Client: The site I want to bind poses a mixed chemical problem. Acidic side chains (Glu58, Glu62, Glu65, Glu85) crowd around small greasy patches at Leu64, Pro59 and Pro74, with His68 and a few basic residues close by. A binder has to answer the charge without wasting the grease. The target is a (2Fe-2S)-binding protein from a Deltaproteobacteria bacterium, possibly one domain of it, and the binder is a nanobody. Nothing here has been measured: the structures and the effects on binding are all computed. Residues are numbered sequentially along each chain, not by an antibody scheme.

Target sequence: MPVRFHFPDGQECEVESYSQLNLLAHAQIAERSVQSRCGGHRECGTCRVRIESGKVNEPSAEELELLHRAGAAPGMRLACQVFPESADPAGQPVVVRVPGEKFVDARGKSRR

Starting nanobody: EVQLVESGGGLVQAGGSLRLSCVASGITFSNRALAWYRQPPGNERDWVATIKKDRTLLADSVKGRFTVSRDNAKNTLYLQMNSLEPEDTATYYCWDYRNIIWGQGTLVTVSS

Predicted structure:
Amino acid sequence: MPVRFHFPDGQECEVESYSQLNLLAHAQIAERSVQSRCGGHRECGTCRVRIESGKVNEPSAEELELLHRAGAAPGMRLACQVFPESADPAGQPVVVRVPGEKFVDARGKSRR
Amino acid sequence: EVQLVESGGGLVQAGGSLRLSCVASGITFSNRALAWYRQPPGNERDWVATIKKDRTLLADSVKGRFTVSRDNAKNTLYLQMNSLEPEDTATYYCWDYRNIIWGQGTLVTVSS
């Protein structure tokens, strides 16, 4: 099953899913980027994406705490913490919407 | 098909209590990460509480007043709300992190 990205410029990309790689890595394979100020270390909260469909890992308590401290909208996940689950032949692709807005780093340097 | 149905909302006076339920069909809740969100009138949805395996997380605004729990045998997620305040007025939704679905919501109105 692929990972399908919808970027804010209207472009769509598909990448073969690798369950051992997060969504930042999948975007890099597609030669696109998702913002990540901390480089994918679950520190900053800037790599927010919306998972529209497909099976992915459940968030850890630590990811949830960072998302909520950063004020993330419902349904958003940190791309650095999201891994597609193994493909099910009858399953759906993991569909990821990349927001166009730039997010403020949640580490002590942001207002909220 | 997967459905989430919230119930238990209503009009309650400040200081009162209310227990919300979210019943799932088409999936088994056992050990799944599930959440309550709320949408105050004219505002965006805010996170309230999450239950994941043997751990619960609560927003700071409701700590000490709300408790989240579930009954796996009944496929039901609960939100016990005590010491309600007018600021708790909102439509309350349950959320399934894995299937990426919302319920229809149940309205809670807290009068002063």
């Amino acid at each position: 099953m692929p990972v399908r990205f919808h970027f804010p410029d209207g472009q769509e990309c598909e990448v073969e899913s690798y369950s051992q790689l997060n969504l930042l890595a999948h975007a890099q394979i597609a030669e696109r980027s998702v913002q990540s100020r901390c480089g994918g270390h679950r520190e900053c909260g800037t790599c927010r994406v919306r998972i529209e469909s497909g099976k992915v890992n459940e968030p850890s308590a630590e990811e949830l705490e960072l998302l909520h401290r950063a004020g993330a909208a419902p349904g958003m996940r940190l791309a650095c913490q999201v891994f597609p689950e193994s493909a099910d032949p009858a399953g759906q692709p993991v569909v990821v919407r990349v927001p166009g807005e730039k997010f403020v780093d949640a580490r002590g340097k942001s207002r909220r | 098909e997967v459905q989430l149905v919230e119930s238990g909302g209503g009009l309650v006076q400040a200081g009162g209590s209310l227990r919300l339920s979210c019943v799932a069909s088409g999936i088994t809740f056992s050990n799944r990460a599930l959440a309550w969100y709320r949408q105050p009138p004219g505002n965006e949805r805010d996170w309230v509480a999450t239950i994941k395996k043997d751990r619960t997380l609560l927003a700071d605004s409701v700590k000490g007043r709300f408790t989240v729990s579930r009954d796996n045998a009944k496929n039901t997620l609960y939100l016990q709300m005590n010491s309600l305040e007018p600021e708790d007025t909102a439509t309350y939704y349950c959320w399934d992190y894995r299937n990426i679905i919302w319920g229809q919501g149940t309205l809670v109105t807290v009068s002063s």

Consultant: That starting design is the first reference, and a variant replaces it only if it is predicted to bind better. In the modelled complex, the binder's Lys52 and Arg55 in CDR2 and Arg98 in CDR3 pair with target glutamates, while its Leu57 and Tyr97 cover Leu64.

Client: Begin in CDR2. Were the binder to carry Thr50Asn, how would it fare against the target relative to the reference?

Consultant: Likely worse than the reference, by prediction. Thr50 rests against the target's Leu64. The model finds no dependable placement for Asn50, so its new contacts can't be read. One plausible reason is that asparagine, being more polar, suits a leucine neighbour less well. Thr50 stays.

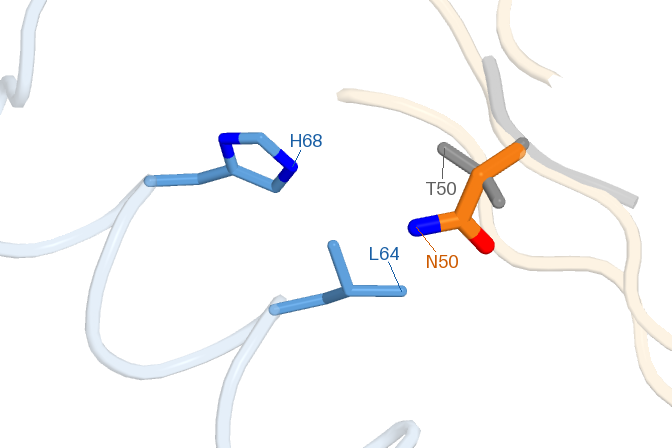
Thr50Asn laid onto the reference's pose, with the old side chain gray, the new one orange, and the target's Leu64 and His68 blue. Dashes in these pictures mark polar contacts in a single prediction; the text goes by what most predictions agree on, which may be fewer bonds.

Client: Now CDR3. True or false: Tyr97Leu strengthens binding to the target.

Consultant: False; predicted binding gets weaker. Tyr97 lies across the target's Pro59 and Leu64, touching both. Leu97 is still greasy, but it is smaller and has no aromatic ring, and the model can't place it reliably. The likely loss is the broad surface that tyrosine offers. The reference keeps Tyr97.

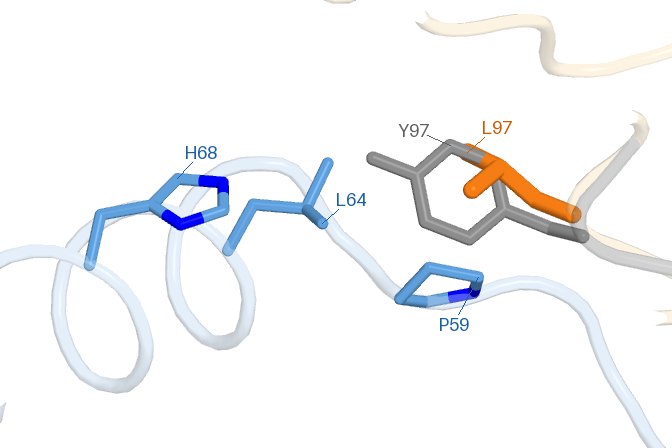
Tyr97Leu laid onto the reference's pose, beside the target's Pro59, Leu64 and His68.

Client: Is Tyr97Val an upgrade?

Consultant: No, a downgrade in the predictions. Valine is smaller again than leucine, and once more no trustworthy position emerges next to Pro59 and Leu64. With both aliphatic replacements ranked below tyrosine, the inference is that greasiness alone doesn't fill this spot. The reference is unchanged.

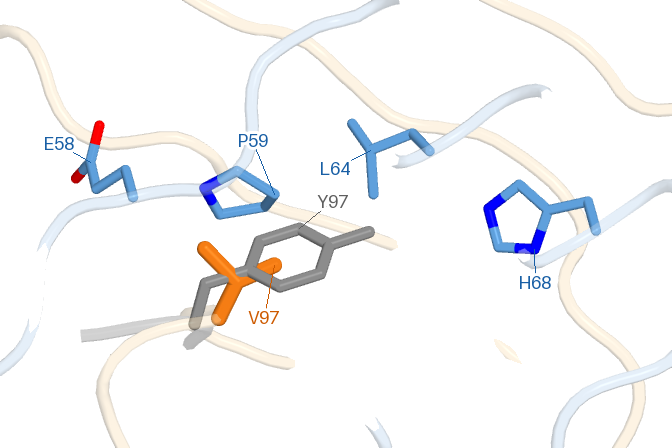
Tyr97Val laid onto the reference's pose, with the target's Glu58, Pro59, Leu64 and His68.

Client: Back in CDR2, were the binder to carry Leu57Tyr, how would it fare relative to the reference?

Consultant: Likely worse, the model suggests. Leu57 also presses on the target's Leu64, from another part of the binder. Tyr57 brings a larger, partly polar ring, and its contacts are too uncertain to interpret. Perhaps the space that suits leucine is tight for a tyrosine. Leu57 remains.

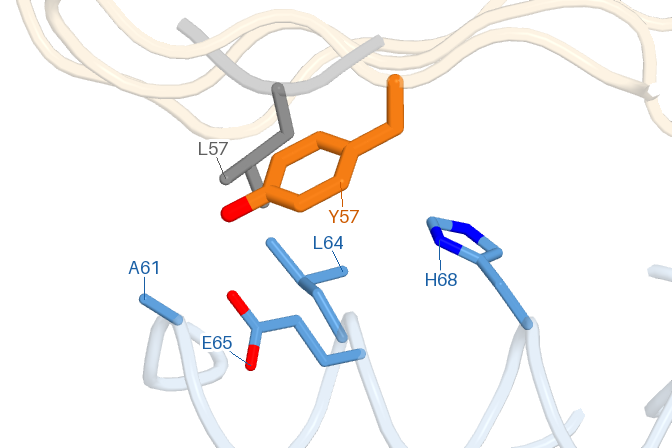
Leu57Tyr near the target's Ala61, Leu64, Glu65 and His68.

Client: True or false: Asn99Tyr, in CDR3, strengthens binding to the target.

Consultant: False; binding is predicted to weaken. Asn99 makes a hydrogen bond to the target's Lys55. Tyrosine can form hydrogen bonds too, but it is much bulkier, and no clear partner for Tyr99 can be made out. Its size may be what costs the variant here. Asn99 stays in the reference.

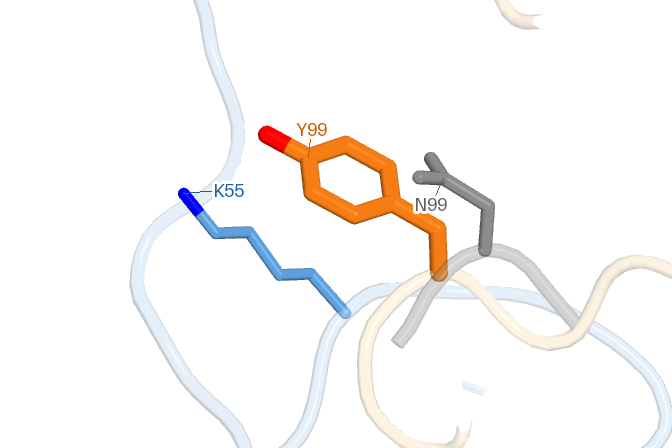
Asn99Tyr facing the target's Lys55.

Client: Is Arg98Glu, one position earlier, an upgrade?

Consultant: No, a predicted downgrade. Arg98 forms a salt bridge with the target's Glu85. The substitution reverses the charge, setting an acid near Glu85 and Glu58, and the model no longer gives the side chain a settled position. Repulsion between like charges is the natural inference. Arg98 is retained.

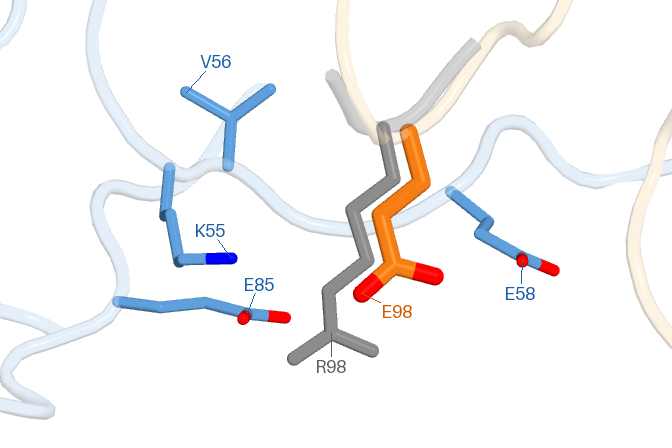
Arg98Glu among the target's Lys55, Val56, Glu58 and Glu85.

Client: Return to position 50. Were the binder to carry Thr50Asp, how would it fare?

Consultant: Likely better than the reference, according to the predictions. Where Thr50 only touched Leu64, Asp50 touches both Leu64 and His68 and hydrogen-bonds to His68. The binder's Arg32, in CDR1, also gains a salt bridge with the target's Glu58. An acid beside a histidine is a reasonable match, though the contacts can't say how much Arg32 adds. Asp50 is carried forward into the new reference.

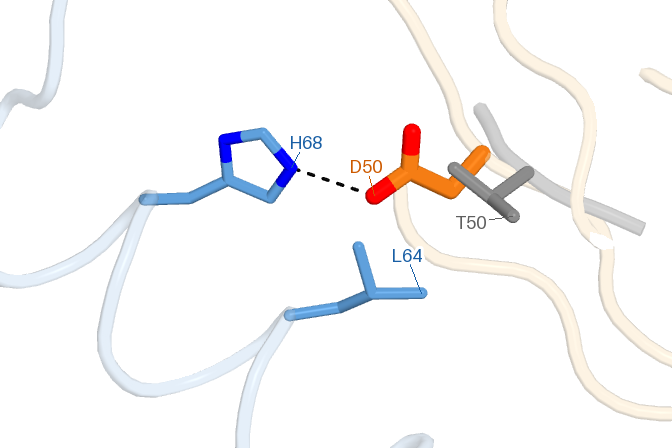
Thr50Asp beside the target's Leu64 and His68.

Client: With Asp50 in place, true or false: Leu57Arg strengthens binding to the target.

Consultant: False; binding is predicted to become far weaker. In this reference Leu57 covers Leu64 and also touches Glu65. An arginine might be expected to pair with that glutamate, yet no such contact can be relied on in the model. The likely cost is putting a charged side chain where a greasy one had covered Leu64. Leu57 stays.

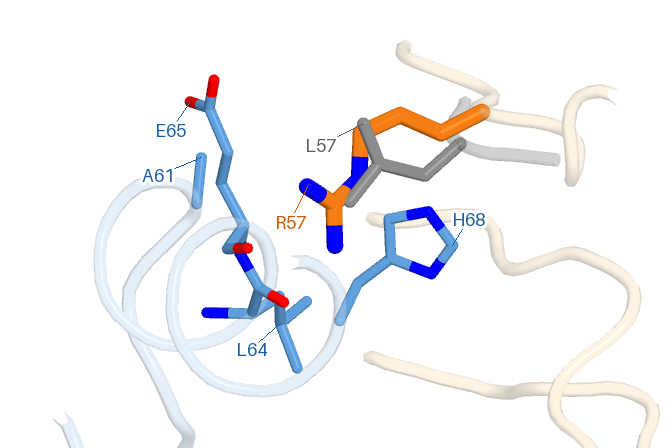
Leu57Arg near the target's Ala61, Leu64, Glu65 and His68.

Client: Is Arg32Leu, in CDR1, an upgrade?

Consultant: No, more of a sidegrade, as predicted. Arg32 has its salt bridge with the target's Glu58; Leu32 gives that up and merely rests against the same residue. Since the ranking hardly moves, the salt bridge seems to contribute little overall. With no gain to justify a change, Arg32 is kept.

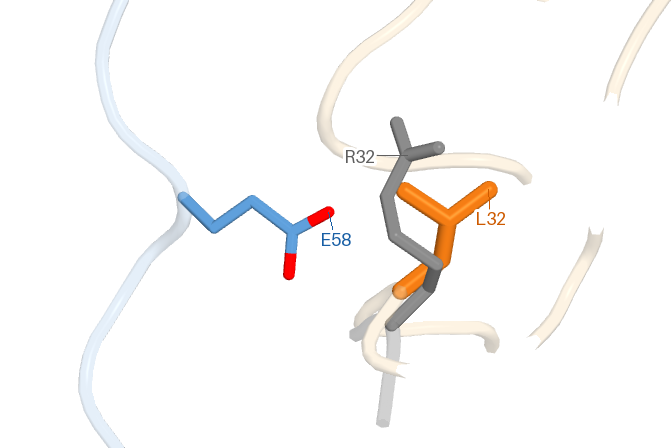
Arg32Leu against the target's Glu58.

Client: Were the binder to carry Arg98Tyr, how would it fare relative to the reference?

Consultant: Likely far better, the predictions say. Arg98 touches Glu58 and has its salt bridge with Glu85. Tyr98 trades that salt bridge for a hydrogen bond to Glu85, while its side chain lies against Lys55, Glu58 and Glu85. A plausible reason is that the ring covers more of the target and its hydroxyl still satisfies the acid. Tyr98 joins Asp50 in the reference.

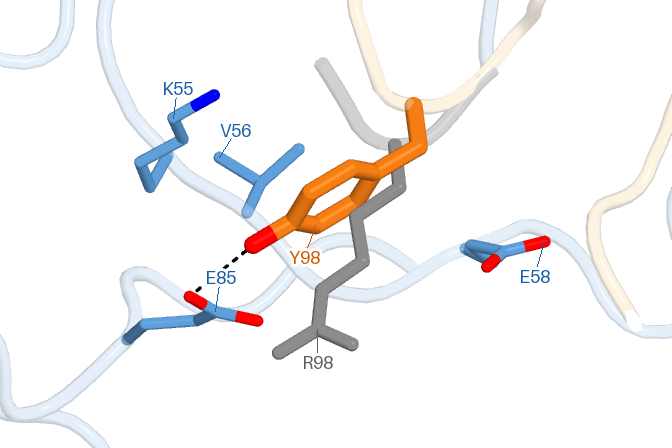
Arg98Tyr among the target's Lys55, Val56, Glu58 and Glu85.

Client: True or false: Ile100Arg, also in CDR3, strengthens binding to the target.

Consultant: True, predicted binding improves. Ile100 sits against the target's Ile51. Arg100 keeps that contact and adds side-chain hydrogen bonds to the backbone of Ile51 and Gly54. There are losses elsewhere: Arg32 drops its salt bridge with Glu58, Ala33 its contact with Pro59, and Asp50 its packing against His68, though not its hydrogen bond. The new polar contacts presumably outweigh these. The reference now has Asp50, Tyr98 and Arg100.

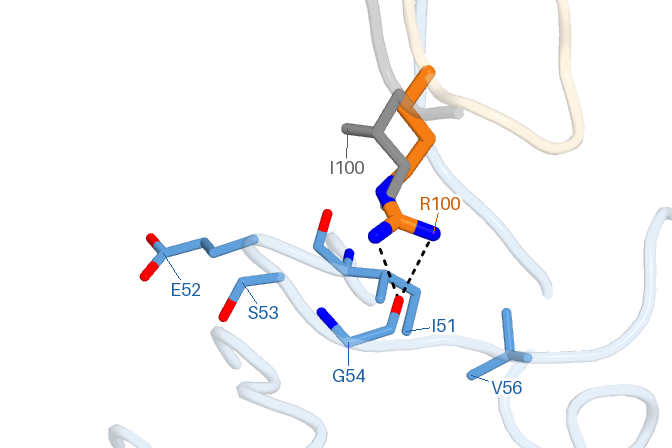
Ile100Arg by the target's Ile51, Glu52, Ser53, Gly54 and Val56.

Client: Is Asp50Asn an upgrade in that reference?

Consultant: No, a downgrade by prediction. The listed contacts don't explain it: Asn50 still touches Leu64 and hydrogen-bonds to His68, and the Arg32 salt bridge with Glu58 even returns. What plainly changes is the charge, as asparagine is close to aspartate in size but neutral. The inference is that the negative charge itself helps near His68. Asp50 stays.

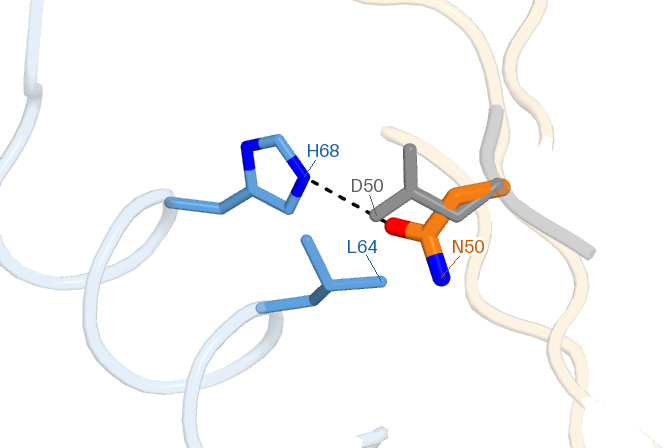
Asp50Asn beside the target's Leu64 and His68.

Client: Were the binder to carry Leu57Ile, how would it fare?

Consultant: Likely on par with the reference, in the model's view. Leu57 touches Leu64 and Glu65, whereas Ile57 is seen touching only Glu65. Isoleucine is just as greasy and the same size, only branched differently, which may be why so little is lost. Leu57 is kept.

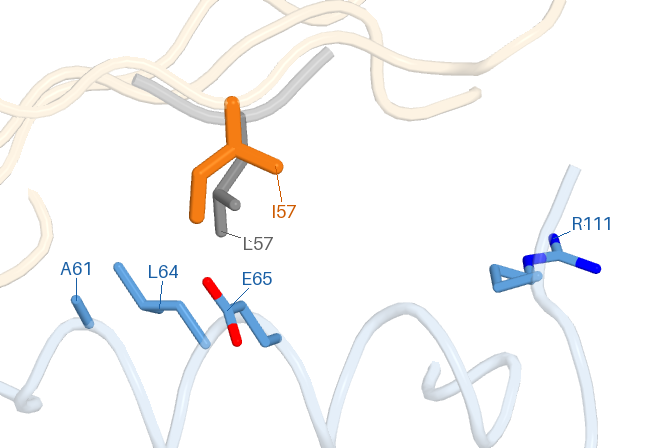
Leu57Ile near the target's Ala61, Leu64, Glu65 and Arg111.

Client: In CDR1, true or false: Ala33Pro strengthens binding to the target.

Consultant: False; predicted binding gets far weaker. Ala33 contributes through its backbone, which hydrogen-bonds to the target's Glu58. Pro33 has no reliable placement in the model. Proline restricts the chain in a way alanine doesn't, so a disturbed backbone is the likely cause. Ala33 remains.

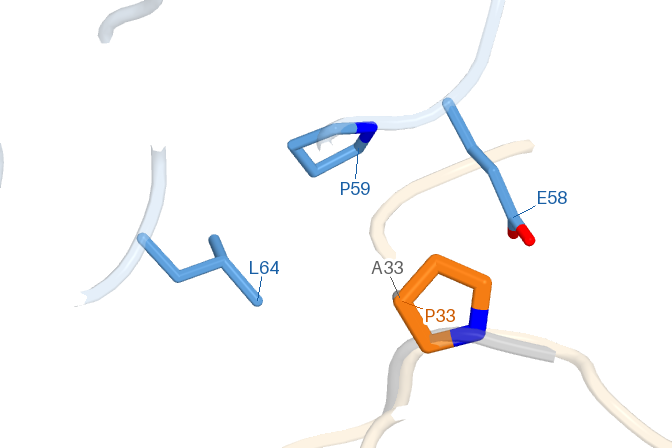
Ala33Pro laid onto the reference's pose, near the target's Glu58, Pro59 and Leu64.

Client: Is Arg32Lys an upgrade?

Consultant: No, a sidegrade, the predictions indicate. In the present reference Arg32 makes only marginal contact with the target's Glu58, and Lys32 does the same. The positive charge is preserved and there is little interaction to alter, so a flat result is unsurprising. Arg32 stays.

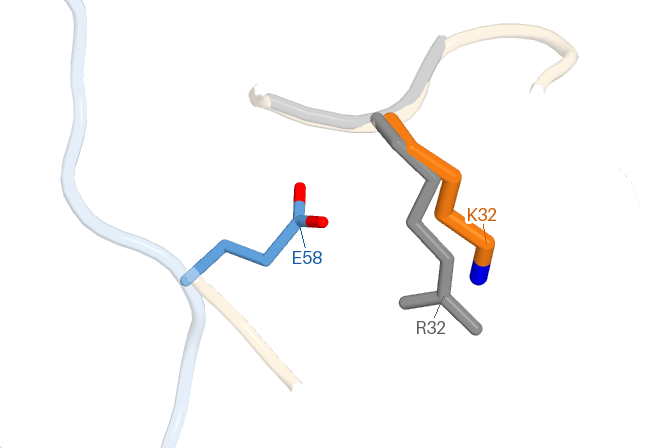
Arg32Lys near the target's Glu58.

Client: Were the binder to carry Ala59Gly, at the far end of CDR2, how would it fare?

Consultant: Likely on par with the reference, as modelled. Ala59 just grazes the target's Arg112, and Gly59 makes no lasting contact at all. Removing one methyl group from the fringe of the interface probably costs little. Ala59 is retained.

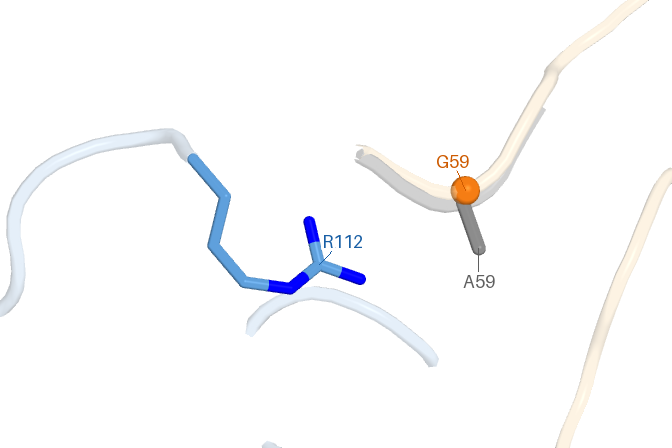
Ala59Gly near the target's Arg112.

Client: Which design stands as the overall best?

Consultant: The reference with Thr50Asp, Arg98Tyr and Ile100Arg, predicted to bind far better than the starting nanobody. Whether it binds in reality is unknown.

Final nanobody: EVQLVESGGGLVQAGGSLRLSCVASGITFSNRALAWYRQPPGNERDWVADIKKDRTLLADSVKGRFTVSRDNAKNTLYLQMNSLEPEDTATYYCWDYYNRIWGQGTLVTVSS

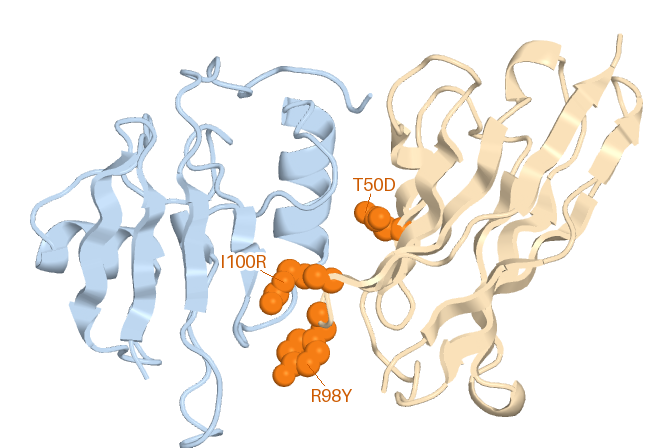
The whole final complex, target pale blue and binder pale orange, with the side chains at positions 50, 98 and 100 that differ from the start shown as orange spheres.

Client: So what does this target want from a binder?

Consultant: The predictions favor matching each small patch separately. Facing Leu64 and Pro59, position 97 wants tyrosine, as leucine and valine both rank lower. Position 57, also by Leu64, wants a compact aliphatic: leucine and isoleucine rank alike, tyrosine falls behind and arginine far behind.

Near His68, position 50 favors aspartate over threonine or asparagine. By Glu58 and Glu85, position 98 favors tyrosine over arginine, and glutamate should be avoided. At the Ile51 to Gly54 stretch, position 100 favors a long side chain that can reach the backbone, as arginine does; only isoleucine was compared with it.

Position 99 favors asparagine over bulky tyrosine near Lys55, and position 33 should not be proline, because its backbone holds Glu58. Positions 32 and 59 look tolerant of the changes tried. Lys52 and Arg55 still pair with Glu58 and Glu62 in the final model, which makes them sensible to keep, though no substitution tests them. One blemish is also untested: the binder's Lys63 sits close to the target's Arg111, like charge near like.

The broader lesson is that an acidic site doesn't call for positive charge everywhere. Here the predictions favor an aromatic that hydrogen-bonds to an acid over a salt bridge at position 98, and grease kept where the target is greasy.